# Mutating a minibinder against CyaY

Target, the iron-sulfur cluster assembly protein CyaY: MKINESDFNHLVDATLEWVENYLDERDVDIDYETSAGILTLEFENGSKLIINRQAPVSQLWLAARSGGFHFDYDDEQKQWRWDKDGTTFCHILNQVCLEQGAFSSSDIDFCQE

Starting binder: SESLEERFRKVAKKMIKNIEDIEKFLKRLGFDDERVKKILEKLVKDPDGMTETEMVFAISIYRMYEILKNQ

Backbone model:
Amino acid sequence: MKINESDFNHLVDATLEWVENYLDERDVDIDYETSAGILTLEFENGSKLIINRQAPVSQLWLAARSGGFHFDYDDEQKQWRWDKDGTTFCHILNQVCLEQGAFSSSDIDFCQE
Amino acid sequence: SESLEERFRKVAKKMIKNIEDIEKFLKRLGFDDERVKKILEKLVKDPDGMTETEMVFAISIYRMYEILKNQ
């Protein structure tokens, strides 16, 4: 599914802001920084993950210790979905944060709205 | 205060010098699809012909590589 570049950038900006706001509202030991449109999360153990955009391929990218994930936007359901199997961005983000930060699902659930 | 072209020019020099390492990094993460490969090829062969979107792409790739290359 293709979206124009302006809408793509707007969706990415909203997604990064949503992650930042979620972390601000939680008492978890994850630091974050956004620089040049890249959101970096740093865990207490010093490990990092990044959430980035790749406009030439219209994708949101997540690069974590365990590997990288490319997300296409599902305009029908208004969600970013992993291009391998359709798993949503919030589920993948949960998985990598729990693994890298050794959190439990009671501490972090980006899918809970 | 640094313009996009100034940032790109600095990044492009570093990316070209490290292009093989960057390509291995992208392959390890599964980010080496054909469009990405073609943009990196253009960076190496014709950096002056890159669009602003491509410059932003190059800068973002290099920053990701820099942050994660030793992790």
């Amino acid at each position: 599914m293709k979206i124009n570049e302006s809408d793509f950038n707007h969706l990415v900006d909203a997604t990064l802001e949503w992650v930042e706001n979620y972390l601000d509202e939680r008492d978890v030991d994850i630091d974050y920084e956004t620089s040049a449109g890249i959101l970096t999360l740093e865990f207490e153990n010093g490990s990092k993950l990044i959430i980035n955009r790749q406009a030439p391929v219209s994708q949101l990218w997540l690069a974590a210790r365990s590997g990288g994930f490319h997300f296409d936007y599902d305009d029908e359901q208004k969600q970013w979905r992993w291009d391998k199997d359709g798993t949503t961005f919030c589920h993948i983000l949960n998985q990598v944060c729990l693994e890298q930060g050794a959190f439990s699902s009671s501490d972090i659930d980006f899918c809970q709205e | 205060s640094e313009s996009l072209e100034e940032r790109f020019r600095k990044v492009a020099k570093k990316m070209i010098k490290n292009i093989e390492d960057i390509e291995k990094f992208l392959k390890r993460l599964g980010f080496d699809d054909e469009r990405v490969k073609k943009i990196l090829e253009k960076l190496v062969k014709d950096p002056d012909g890159m669009t602003e979107t491509e410059m932003v792409f190059a800068i973002s790739i290099y920053r990701m590589y820099e942050i994660l290359k030793n992790q």

All structures and outcomes here are computed predictions, untested by experiment.

## 1. Position 19

The mutation is I to P at binder position 19, in helix 1, where I19 has no steady target contact. After this change, predicted affinity is lower than that of the starting binder, the current lead. No reliable bound arrangement emerges. Proline probably disrupts the helix, which could matter even away from the interface.

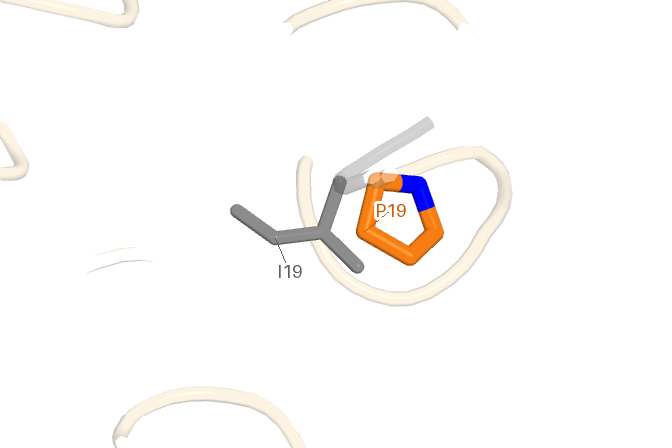
I to P at position 19, old side chain gray and new orange; target residues, otherwise blue, are too distant to appear. Only one of the repeated predictions is pictured each time, with dashes for its possible hydrogen bonds; the discussion ignores those that don't recur across predictions.

## 2. Position 60

S goes to N at position 60, in helix 3, where the binder backbone hydrogen-bonds to target N52. Once this is done, the binder is predicted to grip about as tightly as the current lead, which stays. N60 keeps that bond and adds one to the backbone of target R53, without evident benefit.

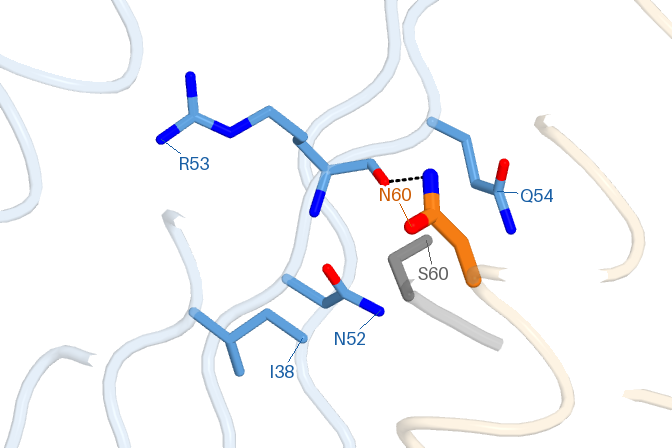
S to N at position 60, with target I38, N52, R53 and Q54.

## 3. Positions 64 and 71

This design combines M to Q at position 64 and Q to D at position 71. M64, in helix 3, rests against target I50 and W61; terminal Q71 touches target K48 and hydrogen-bonds to its backbone. Predicted binding versus the current lead: far weaker. The binder's placement becomes uncertain. A polar group on a hydrophobic patch may be responsible, but either mutation could contribute.

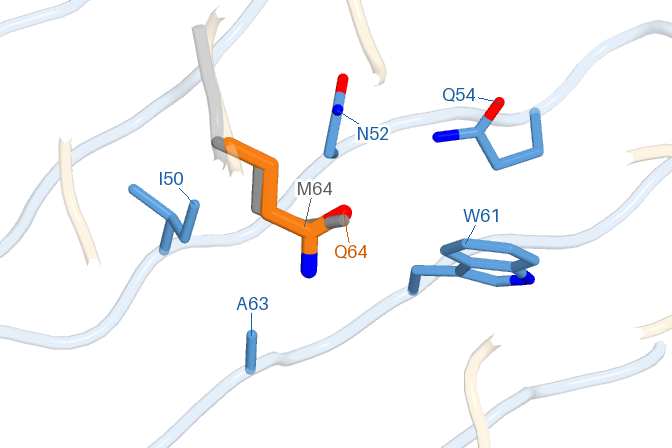
M to Q at position 64, overlaid on the earlier pose, with target I50, W61 and A63.

## 4. Positions 29 and 31

The mutations are L to T at position 29 and F to A at position 31. L29, in helix 1, touches target G67 and shares a backbone hydrogen bond with G68. Loop residue F31 covers target W61, A63, G68, F69 and H70. After both changes, computed affinity is lower, with no dependable docking. Shrinking both side chains probably leaves too little hydrophobic cover for these strands.

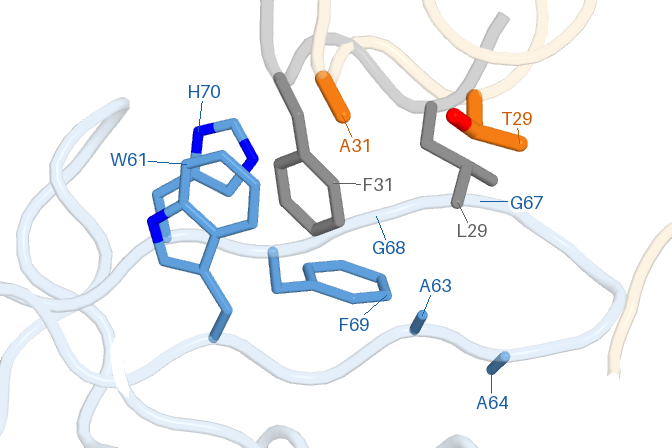
L to T at position 29 and F to A at position 31, with target W61, G67, G68 and H70.

## 5. Positions 29 and 35

L goes to H at position 29, beside target G67 and G68, and R to N at position 35, where helix 2 meets target V57. With these made, the binder is expected to hold more loosely than the current lead. Both positions keep their contacts, though binder R63 leaves target A36. The contacts offer little explanation.

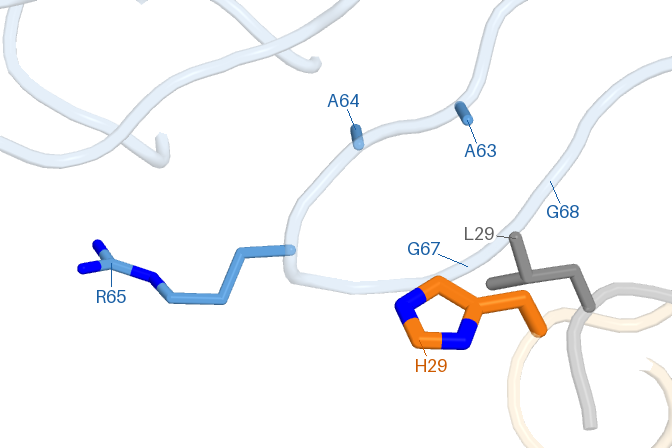
L to H at position 29, with target R65, G67 and G68.

## 6. Position 53

The mutation is T to K at position 53, in helix 3. T53 hydrogen-bonds to target E5 and touches P56. Predicted binding versus the current lead: stronger, so K53 carries forward. It keeps the P56 contact but loses the E5 bond. Binder V56, F57 and I67 gain contacts with target P56, W61 and I38, respectively, suggesting that the whole helix seats better.

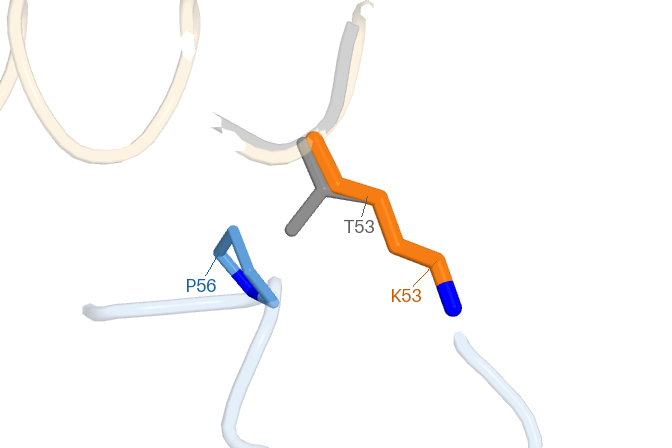
T to K at position 53, with target P56 and the old binder overlaid on the new pose.

## 7. Positions 43 and 60

This design pairs L to V at position 43 with S to G at position 60. L43, in helix 2, has no lasting target contact; in the current lead, S60 hydrogen-bonds to target N52, Q54 and the R53 backbone. After both mutations, predicted affinity is about the same, and neither is kept. V43 stays off the interface and G60 only grazes N52 and Q54, so the serine's bonds may contribute little.

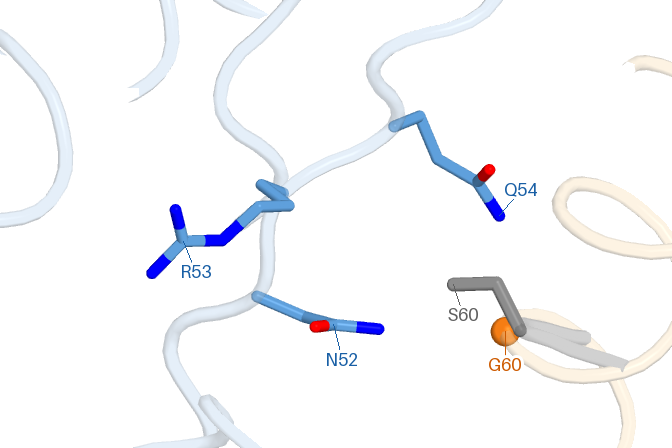
S to G at position 60, with target N52, R53 and Q54.

## 8. Positions 35 and 61

R goes to M at position 35 and I to Y at position 61. R35 touches target V57 and hydrogen-bonds to Q59; I61, in helix 3, brushes target Q54. Once both are made, the modelled grip is looser than the current lead's. Y61 reaches target W61, but M35 disengages, and binder F31 and I67 lose target F69 and I38, respectively. Losing arginine's polar reach or accommodating a bulky ring could each be costly.

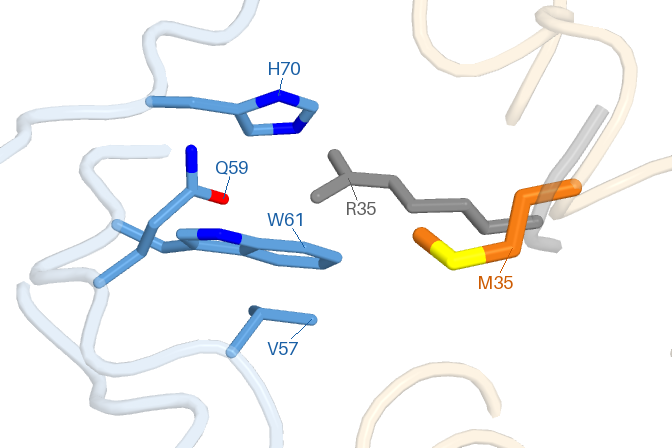
R to M at position 35, with target V57, Q59, W61 and H70.

## 9. Position 29

The mutation is L to I at position 29, where leucine lies against target G67 and bonds to the G68 backbone. Computed binding versus the current lead: far weaker. The backbone bond survives, but the G67 packing goes, as does binder S60's bond to target R53. Isoleucine branches nearer the backbone and probably fits this glycine surface poorly.

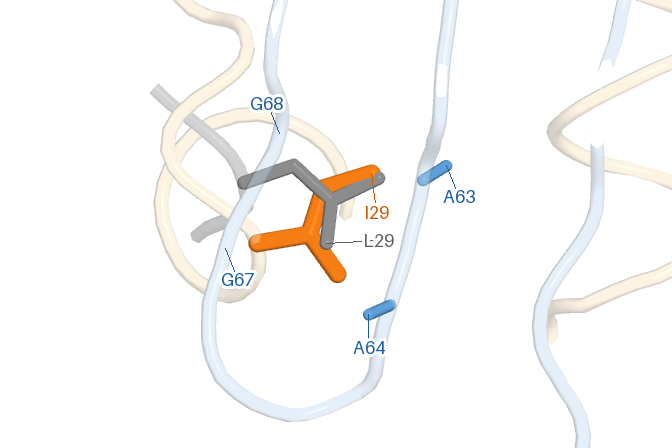
L to I at position 29, with target A63, A64, G67 and G68.

## 10. Position 64

M goes to L at position 64, which contacts target I50, N52 and W61. After this mutation, predicted affinity is much lower, and the binder has no well-defined placement. Since leucine is also hydrophobic, the site seems to need methionine's long, flexible, unbranched shape.

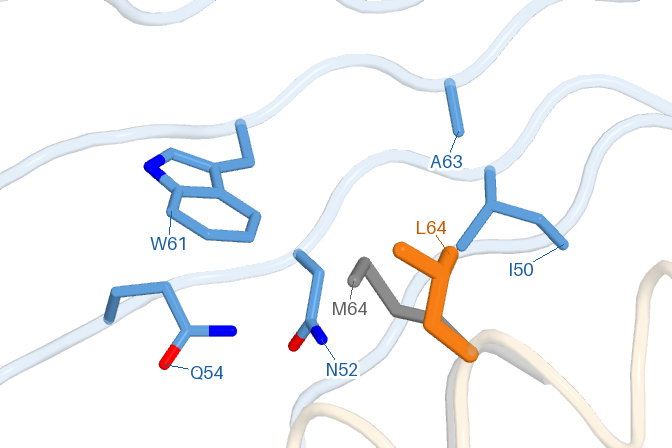
M to L at position 64, with target I50, N52 and W61.

## 11. Positions 31 and 60

The mutations are F to M at position 31 and S to N at position 60. F31 spans target W61, A63 and G68 through H70; S60 bonds to target N52, R53 and Q54. With both made, the binder is predicted to grip more tightly than the current lead, and both carry forward.

M31 touches target W61 and G68, while N60 bonds to the target's R53 backbone and Q54, also resting against the latter. New hydrogen bonds join binder R35 to target H70 and the binder F57 backbone to target Q54. Flexible methionine may let its neighbors settle. N60 alone makes little difference in design 2, but that background differs, so credit stays with the pair.

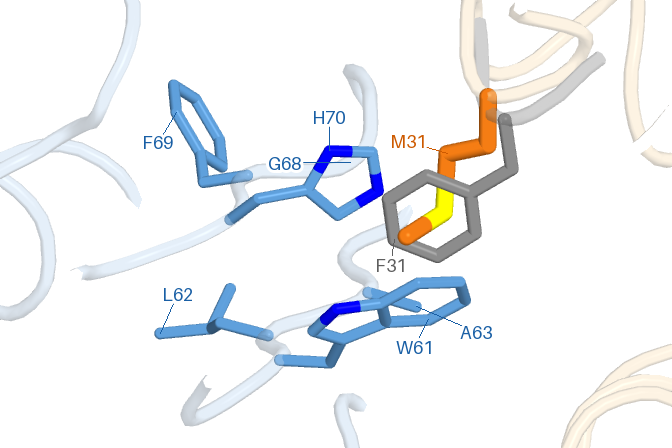
F to M at position 31, with target W61, G68, F69 and H70.

## 12. Positions 61 and 71

I goes to Y at position 61, which skims target Q54, and Q to I at position 71, which touches target K48 and bonds to its backbone. Predicted binding versus the current lead: far weaker. No trustworthy complex forms. Tyrosine may crowd the interface, and isoleucine's side chain cannot hydrogen-bond; their effects are not separated.

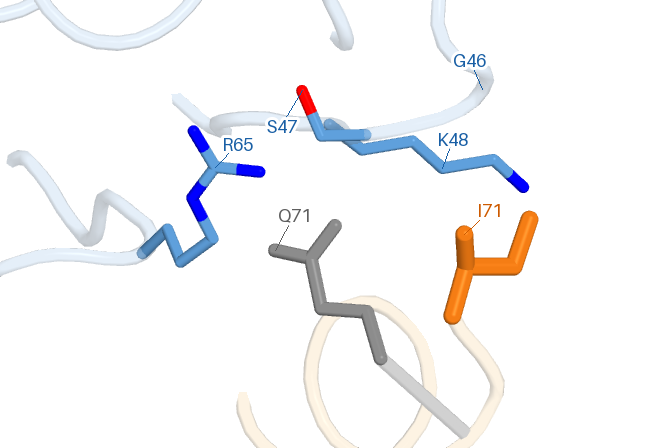
Q to I at position 71, overlaid on the earlier pose, with target S47 and K48.

## 13. Positions 29 and 57

This design combines L to I at position 29, beside target G67 and G68, with F to K at position 57. F57, in helix 3, lies against target Q54, P56, V57 and W61. After both changes, computed affinity is much lower, and the docking is unresolved. I29 is already costly alone in design 9, so harm from putting a charge on this largely hydrophobic patch is plausible but unproven.

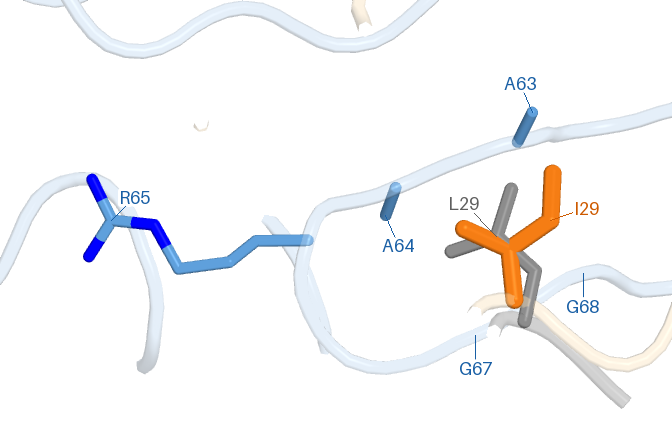
L to I at position 29, with target R65, G67 and G68.

## 14. Positions 10 and 36

K goes to L at position 10 and V to E at position 36. K10, in helix 1, has no steady target partner; V36, in helix 2, grazes target W61. Once both are made, the predicted grip is tighter than the current lead's, and both are kept. E36 lies against target W61 and hydrogen-bonds to H70, while binder R63 gains packing with target A36. Glutamate's length and polar tip likely help, though L10, still off the interface, could act through the fold.

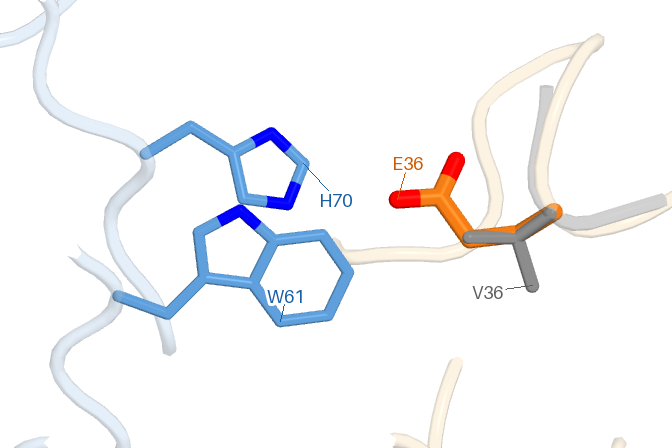
V to E at position 36, with target W61 and H70.

## 15. Positions 56 and 57

The mutations are V to E at position 56 and F to Y at position 57. Both old residues touch target P56, and F57 also meets Q54, V57 and W61. Modelled binding versus the current lead: weaker. Those contacts persist and binder M31 gains target H70, but binder E36 leaves target W61, and hydrogen bonds from binder R35 to target H70 and binder R63 to target A36 disappear. The added polarity may shift the helices.

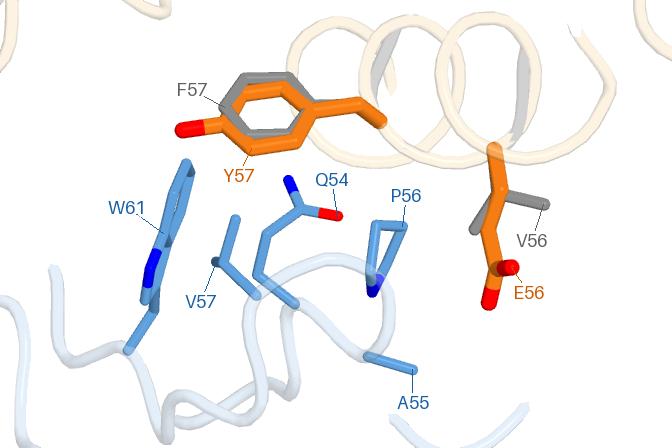
V to E at position 56 and F to Y at position 57, with target Q54, P56, V57 and W61.

## 16. Position 61

I goes to A at position 61, which only brushes target Q54 and W61. After this mutation, predicted affinity is far lower. A61 has no stable target contact, binder R35 loses its bonds to target Q59 and H70, and binder E36 loses its bond to H70. Isoleucine probably supports the packing that positions helix 2.

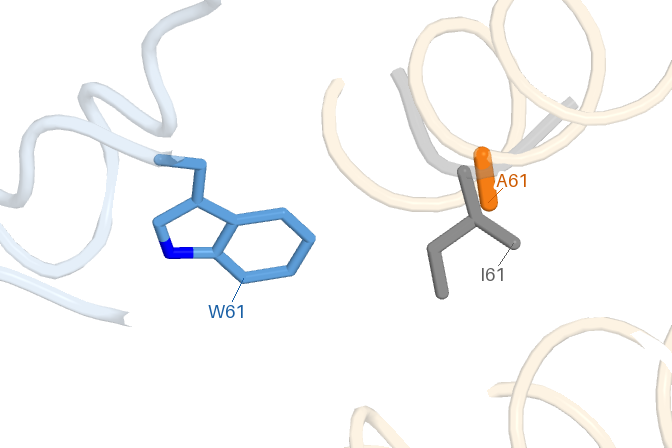
I to A at position 61, with target W61.

## What the predictions favor

The best binder is design 14, predicted to bind far better than the start: SESLEERFRLVAKKMIKNIEDIEKFLKRLGMDDEREKKILEKLVKDPDGMTEKEMVFAINIYRMYEILKNQ

It carries L10, M31, E36, K53 and N60.

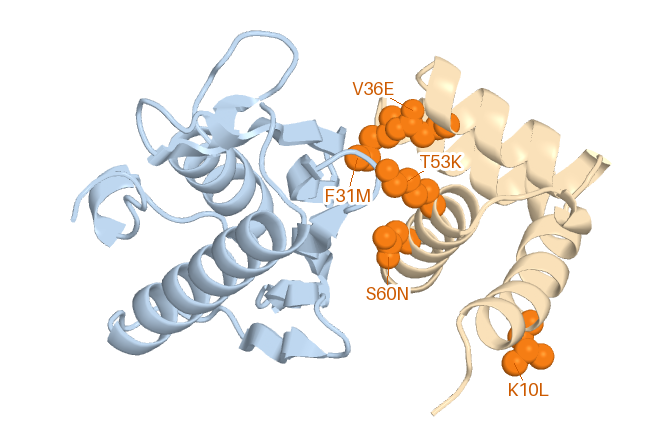
The final complex, target pale blue and binder pale orange, with mutated side chains as orange spheres.

The predictions favor closely fitted hydrophobic side chains over CyaY's strands. The clearest cases are binder L29 on target G67 and binder M64 on target I50 and W61. Binder M31 and F57 also flank target W61, while binder I67 and L68 cover target I50. Binder K53 and V56 meet the target's P56 loop, and I61 appears to give medium-sized support behind the interface.

Around this core, the favored design places hydrogen-bonding side chains: R35 and E36 toward target H70, N60 toward target R53 and Q54, and R63 and Q71 toward the target backbone at A36 and K48, respectively. Position 60 is comparatively tolerant, and an extra bond there need not improve predicted affinity.

The predictions argue against proline within helix 1, alanine at position 61, polar replacements at 56 and 57 together, and even conservative swaps at 29 and 64.